Tuning a nanobody against an actinomycete monooxygenase

The target is a monooxygenase from Actinomycetes, possibly a single domain of it: MSADQPGPASGGPATFVNSFTLRTSPEEFEDVFAHTARFMERQPGFLGYTLVRHLEKPHSYVNIARWSDVAAFRAAVGQTDFRPHAEALRAISTSSSNLYLERHSAIGEAR

The starting binder is a nanobody of 123 residues: EVQLVESGGGLVKPGGSLRLSCAASGFTISDGIMAWFRQAPGKEREFVSAIPSDDWILYADSVKGRFTISRDNAKNSLYLQMNSLRAEDTAVYYCAADLNGGFFSDDGEFDVWGQGTLVTVSS

Predicted complex (target, then binder):
Amino acid sequence: MSADQPGPASGGPATFVNSFTLRTSPEEFEDVFAHTARFMERQPGFLGYTLVRHLEKPHSYVNIARWSDVAAFRAAVGQTDFRPHAEALRAISTSSSNLYLERHSAIGEAR
Amino acid sequence: EVQLVESGGGLVKPGGSLRLSCAASGFTISDGIMAWFRQAPGKEREFVSAIPSDDWILYADSVKGRFTISRDNAKNSLYLQMNSLRAEDTAVYYCAADLNGGFFSDDGEFDVWGQGTLVTVSS
């Protein structure tokens, strides 16, 4: 049985979650992050992102980004042109990241 | 053996200048991220400046316009030119290198650290 094969797991949208702890001010981090976001927005398969800051810990951020599939994400981060963005973020923060498959979502009722 | 050795610290009056040096051995400084950090007494270590392998130079807001990071690949050395020094710049300054930290690394720390050099800004 091949129930644990990765093939079906790559179908459909993927969500990338990256948790940051800043070495710099929130304002400096957000400026650098915006550079990376502009690069990613042009990549095939990028669907969108939301950068959030922890309610009580101003130096704790999470980026939540959606991609059409895992292959699109891997292609984007594998480009040579991504390296400067990765290094800049690494210089000013530490991070921990994971890649997920989207299972369920809903949009709440207005009001 | 991989080492970073800082020098150039000392006592300086407000408004003065100092140039810190960091000599690297056992690795090539252009192959990774080089950075300066500082730690004032009783405070957490804080980021000052970094120069990644592609020279996207980064500064903390508190030092922009006053400090300049540079490297000399021929001498395998990193520098920090500090101008218009203020009392709040008093700290031990550390040179650091990150040679293997990828975007997806979980360790979060720079790989190599110097012993530090003390800068005191006082009347």
């Amino acid at each position: 049985m091949s129930a644990d094969q990765p093939g079906p797991a790559s179908g459909g949208p993927a969500t990338f979650v990256n948790s940051f702890t800043l070495r710099t001010s929130p304002e400096e981090f957000e400026d650098v992050f915006a550079h990376t976001a502009r690069f990613m927005e042009r990549q095939p398969g990028f669907l969108g992102y939301t950068l959030v800051r922890h309610l009580e810990k101003p130096h704790s951020y999470v980026n939540i980004a959606r991609w059409s599939d895992v292959a699109a994400f891997r292609a984007a981060v594998g480009q040579t042109d991504f390296r400067p963005h990765a290094e800049a973020l690494r210089a000013i923060s530490t991070s921990s990241s994971n890649l997920y498959l989207e299972r369920h979502s809903a949009i709440g009722e207005a009001r | 053996e991989v080492q970073l050795v800082e020098s150039g610290g000392g006592l300086v009056k407000p408004g003065g200048s100092l140039r810190l040096s960091c000599a690297a051995s056992g690795f090539t400084i252009s192959d990774g991220i080089m950075a300066w950090f500082r730690q004032a007494p009783g405070k957490e270590r804080e980021f000052v400046s970094a120069i990644p392998s592609d020279d996207w130079i980064l500064y903390a807001d508190s030092v922009k316009g006053r400090f300049t990071i540079s490297r000399d690949n021929a001498k395998n050395s990193l520098y920090l030119q500090m101008n218009s020094l203020r009392a709040e710049d008093t700290a031990v300054y550390y040179c650091a290198a990150d040679l293997n930290g990828g975007f997806f690394s979980d360790d979060g720390e720079f790989d190599v650290w110097g012993q530090g050099t003390l800068v005191t800004v006082s009347s």

The site centers on a helical stretch of the target from F82 to I92, which includes the charged E87 and R90 and the small A88 and A91. Around it lie a loop carrying R23, helical residues such as V32, H35, F73 and V77, and strands bearing F16 and T94 to S97. Residues are numbered sequentially along each chain, without an antibody numbering scheme. None of these binders has been made or tested, so all structures and outcomes are computed. Each variant is compared with its parent, the best design up to that point.

With W56N/F103M, the binder is predicted to grip the target worse. In the parent, W56 of CDR2 lies against target V32, H35, P84, H85 and A88, while F103 of CDR3 meets target F16, F82 and A86. The variant cannot be placed reliably on the target. Losing two aromatic surfaces is a likely cause, though their effects cannot be separated.

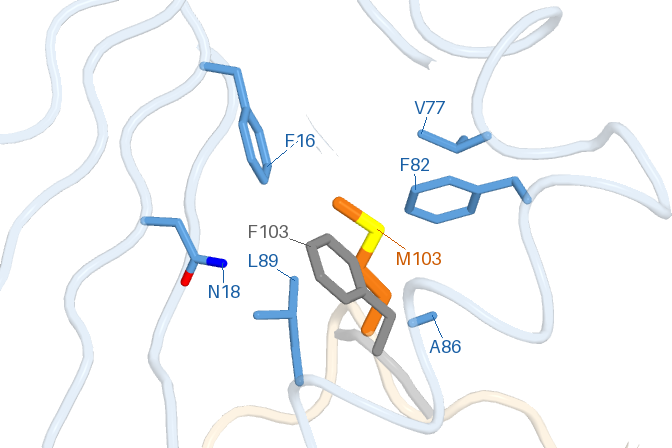
F103M near target F16, F82 and A86, with the old side chain in gray, the new one in orange and target residues in blue. Dashes in these pictures mark polar contacts in a single prediction; a bond that most other predictions lack is treated as absent in the text.

D54F/D106L leaves the nanobody a weaker binder in the prediction. D54 in CDR2 rests on target P84, close to the like charge of E87, and D106 in CDR3 just brushes target S95. Any relief of repulsion apparently fails to compensate for making both positions hydrophobic, and no dependable binding mode emerges.

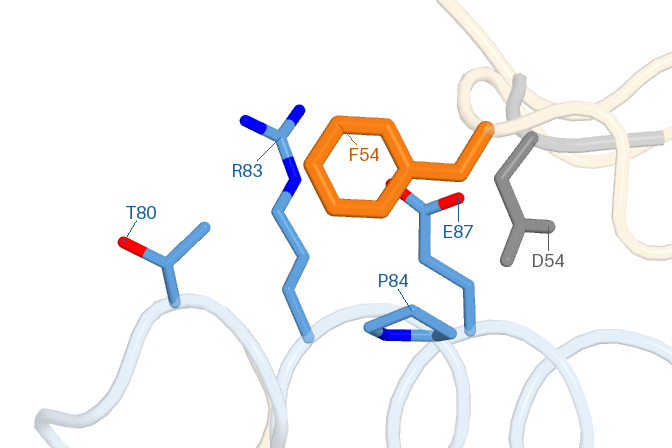
D54F beside target R83, P84 and E87.

With Y59I/F104V in place, modelled binding is weaker than for the parent. Y59 in CDR2 only grazes target E28, but F104 in CDR3 covers the target's hydrophobic patch of F16, F73 and V77. Valine may be too short to do the same, although the variant's placement is too uncertain to tell.

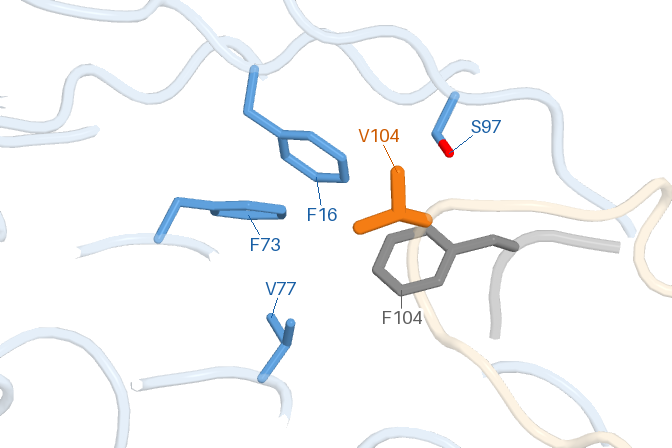
F104V with target F16, F73 and V77.

Following D98W, the complex is expected to be less stable. D98 in CDR3 forms a salt bridge with target R90. Tryptophan removes the charge and adds considerable bulk, and either could explain why the variant finds no clear position on the target.

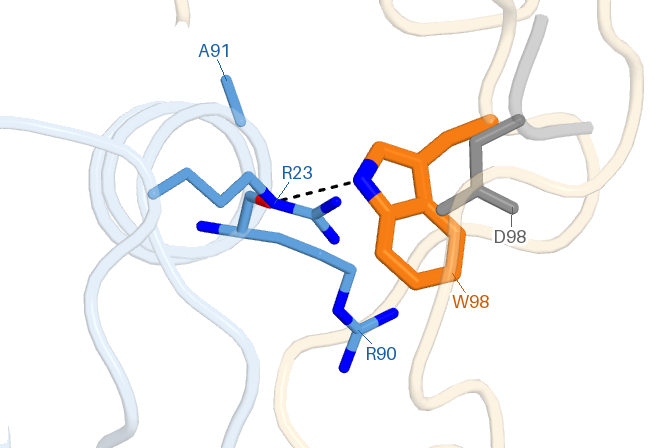
D98W with target R23, R90 and A91.

With W56Y/F103Y, the binder's predicted grip is worse. Both positions stay aromatic, yet the docking is uncertain. Tyrosine may cover target V32, H35 and H85 less well than tryptophan, or the new hydroxyl at binder position 103 may fit poorly near target F16 in this parent.

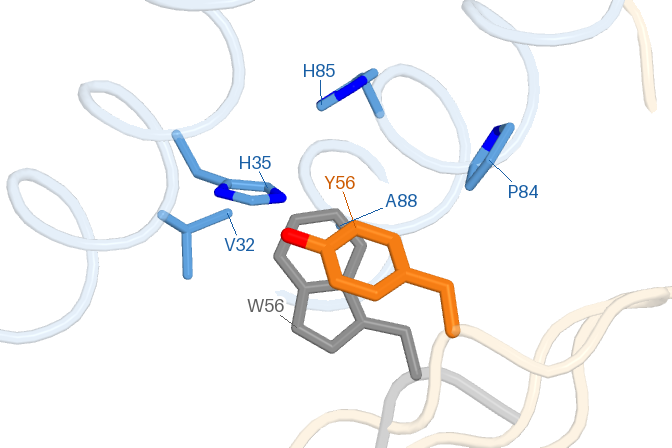
W56Y among target V32, H35, P84, H85 and A88.

I33K makes for a weaker predicted binder. I33 in CDR1 lies against target E87 and R90, whose side chains offer nonpolar stems as well as charged tips. Lysine could pair with the glutamate, but may also repel the arginine and pack less snugly. There is no trustworthy model of the complex to settle this.

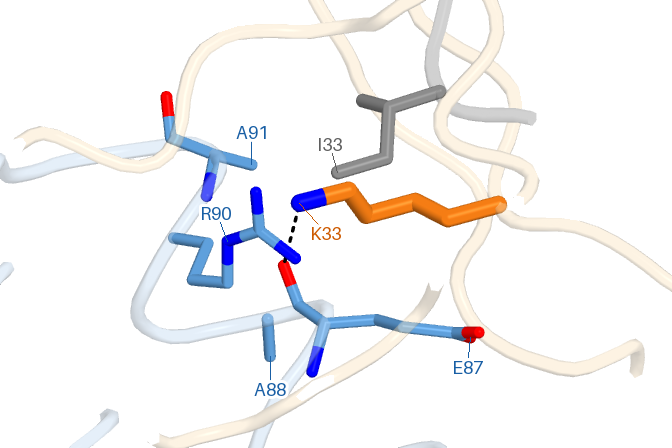
I33K beside target E87, R90 and A91.

With I33L in place, computed binding is stronger than for the parent. Leucine keeps the contacts with target E87 and R90 and also reaches A91. It is about as hydrophobic as isoleucine but branches farther from the backbone, which seems to suit this face of the helix. I33L is carried forward.

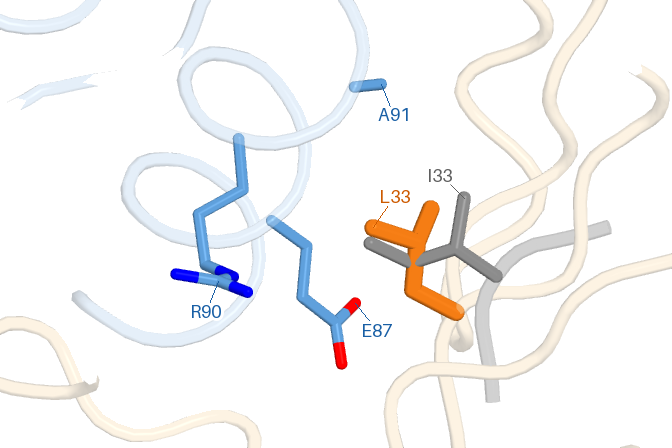
I33L beside target E87, R90 and A91.

Following P52T/N100K, the complex is predicted to be far more stable. In CDR2, threonine retains proline's contact with target E87 and adds A88. Position 100 in CDR3 makes no lasting contact as either asparagine or lysine, but the nearby binder G102 gains a backbone hydrogen bond to target R90. Both loops appear to sit better on the helix, though this variant alone cannot assign the credit. The double substitution joins the parent.

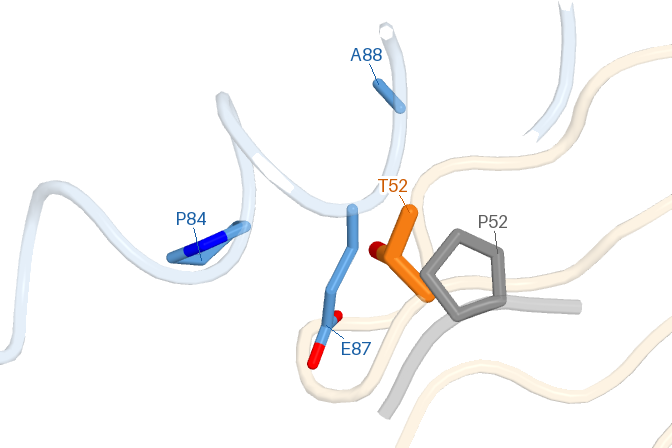
P52T with target P84, E87 and A88.

With L33H, the binder is expected to grip the target far worse. Histidine hydrogen bonds to the backbone of target E87 and still touches A91, but gives up the packing against R90. Elsewhere, binder L58 leaves target I92, binder K64 loses a salt bridge to target E28, and binder D98 stops packing against target R90. Gains in CDR3, including a salt bridge from E109 to target R23, apparently cannot offset the disturbed fit.

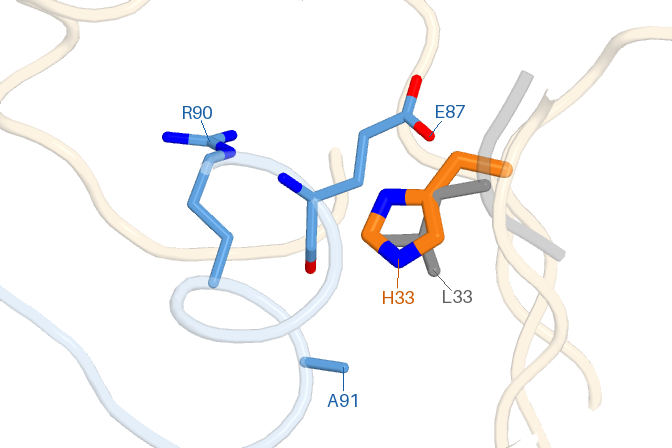
L33H beside target E87, R90 and A91.

I57T/F103Y/F104Y leaves the nanobody a stronger binder in the model. The two CDR3 rings change roles. Y103 keeps target F16, trades F82 and A86 for F73 and V77, and hydrogen bonds to target S97. Binder position 104, previously against target F16 and F73, now only skims R90 and S97. Position 57 in CDR2 has no consistent contact before or after. Tyrosine plausibly suits a hydrophobic patch with a serine at its rim, but the earlier loss with W56Y/F103Y suggests that the accompanying substitutions matter. All three are carried forward.

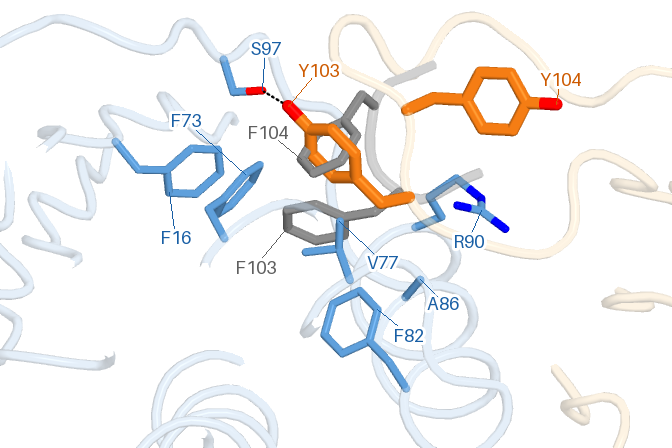
F103Y/F104Y with target F16, F73, V77, F82 and S97.

With T52P in place, predicted binding is far weaker than for the parent. Restoring proline removes the contact with target A88, and binder Y103 comes away from target F16, F73 and V77. This reversion isolates position 52 and shows that threonine matters in this parent, perhaps by seating the nanobody so that CDR3 can reach its patch.

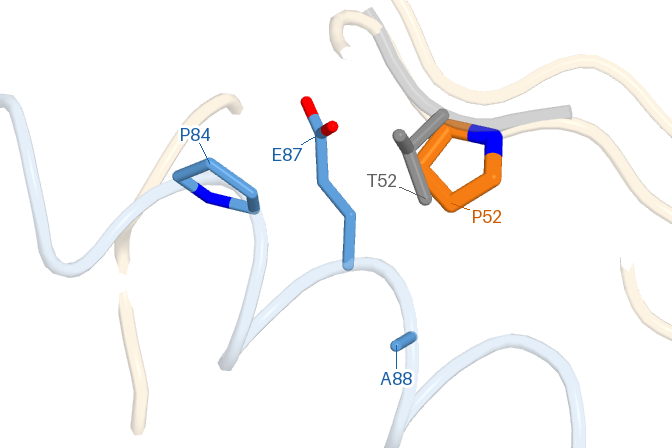
T52P with target P84, E87 and A88.

Following L33D/F110Y, the modelled complex is far less stable. The parent's L33 lies across target E87, R90 and A91, whereas its F110 in CDR3 makes only glancing contact with target R23, R90 and A91. The variant has no convincing bound arrangement. Replacing hydrophobic packing with a negative charge beside target E87 is the likelier problem, though the tyrosine may contribute.

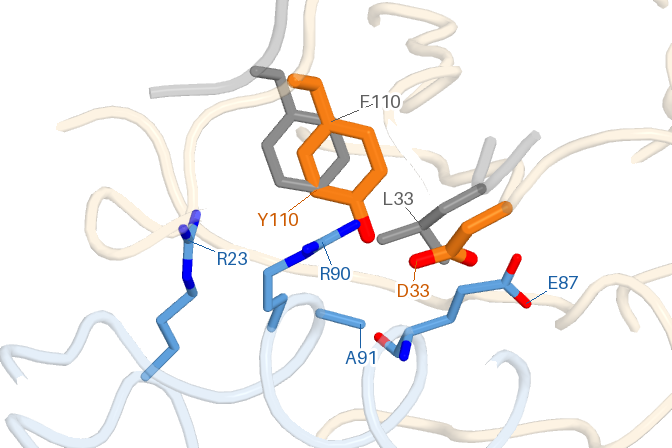
L33D/F110Y with target R23, E87, R90 and A91.

With D54I/G101E, the computed grip on the target is worse. Isoleucine touches target P84 just as aspartate does. In CDR3, however, G101 and G102 both hydrogen bond to target R90 through the backbone, and the variant loses both bonds, with E101 finding no steady partner. Binder Y103 picks up target F82, seemingly too little in return. Glycine may allow a loop shape that glutamate resists.

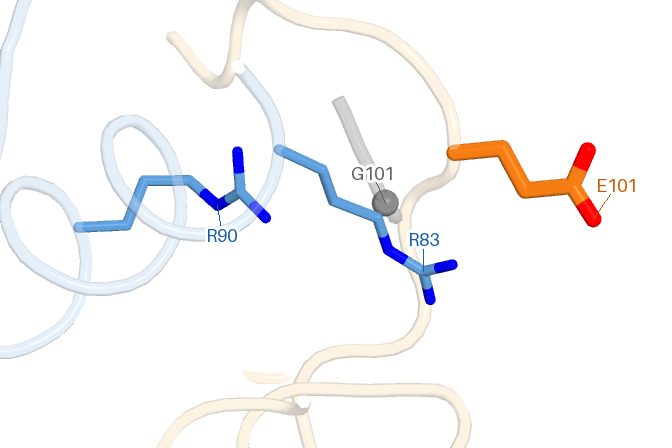
G101E near target R83 and R90.

A50T/D54I/D106L yields a far weaker predicted binder. In the parent's CDR2, A50 is just within reach of target A91 and D54 rests on target P84, while D106 in CDR3 hydrogen bonds to target S96. Leucine's side chain cannot make such a bond, and threonine may crowd the helix. Both explanations are tentative because the variant's orientation is unresolved.

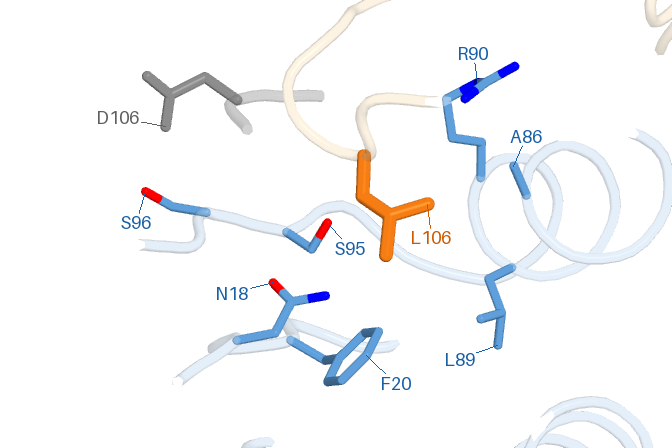
D106L, with the variant laid onto the parent's pose, near target R90, S95 and S96.

With F110G in place, binding is expected to be weaker than for the parent. F110 hardly meets the target, yet its removal costs contacts elsewhere: binder L33 and G102 both lose target R90, and binder Y103 loses target F73. The ring probably braces CDR3 in a way that flexible glycine cannot.

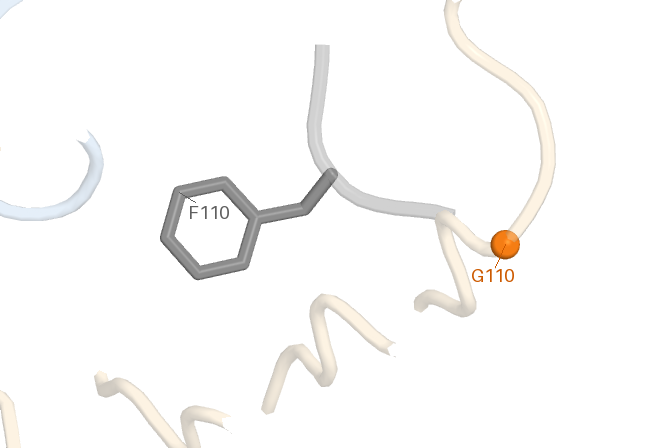
F110G, with the parent laid onto the variant's pose and no target residue close enough to draw.

Following L33F/G102A/F110I, the complex is predicted to be less stable. F33 touches the same target residues as leucine, and I110 settles against target R23. But A102 lacks glycine's backbone bond to target R90, binder L58 loses target I92, and binder Y103 loses target F73 and its bond to S97. A shifted CDR3 could account for much of this, though no single substitution can be blamed.

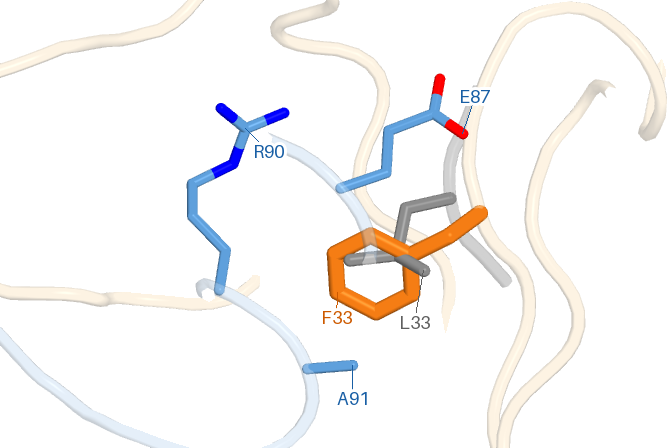
L33F beside target E87, R90 and A91.

The best design carries I33L/P52T/I57T/N100K/F103Y/F104Y and is predicted to bind far better than the starting nanobody: EVQLVESGGGLVKPGGSLRLSCAASGFTISDGLMAWFRQAPGKEREFVSAITSDDWTLYADSVKGRFTISRDNAKNSLYLQMNSLRAEDTAVYYCAADLKGGYYSDDGEFDVWGQGTLVTVSS

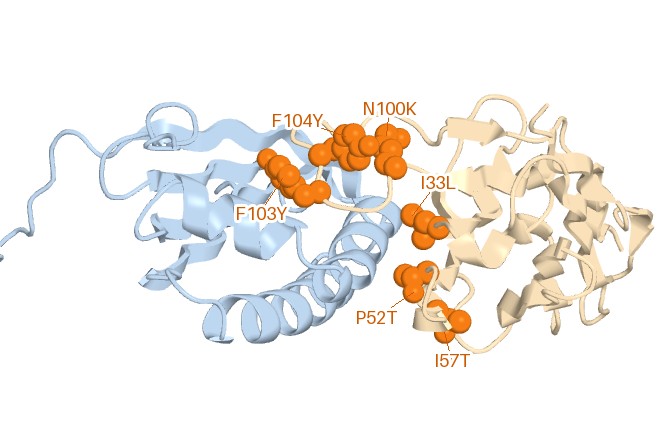
The whole final complex, with the target in pale blue, the binder in pale orange and the side chains that differ from the start as orange spheres.

The predictions favor a binder that fits closely around the target helix at E87, A88, R90 and A91. Leucine is the best side chain tried at binder position 33, and threonine is strongly preferred to proline at 52. Binder S53 hydrogen bonds to target E87, while target R90 is held by the binder's acidic D98 and the backbones of its glycines 101 and 102. A broad tryptophan at binder position 56 spans target V32, H35 and H85, and framework F37 and F47 cover target R23.

In CDR3, the favored arrangement puts Y103 on the target's F16, F73 and V77 patch with a hydrogen bond to S97. Binder residues 105 to 107 hydrogen bond along the target strand from S95 to S97, and F110 appears to support the loop. Binder T57, K100 and Y104 come with improved variants, but their individual value is unknown.

The predictions argue against charged or polar side chains at binder position 33, proline at 52, tryptophan at 98 and glycine at 110. Less directly, since the evidence comes from combined substitutions, they also discourage shrinking the binder's W56, replacing its glycines 101 and 102, or making its D54 and D106 hydrophobic.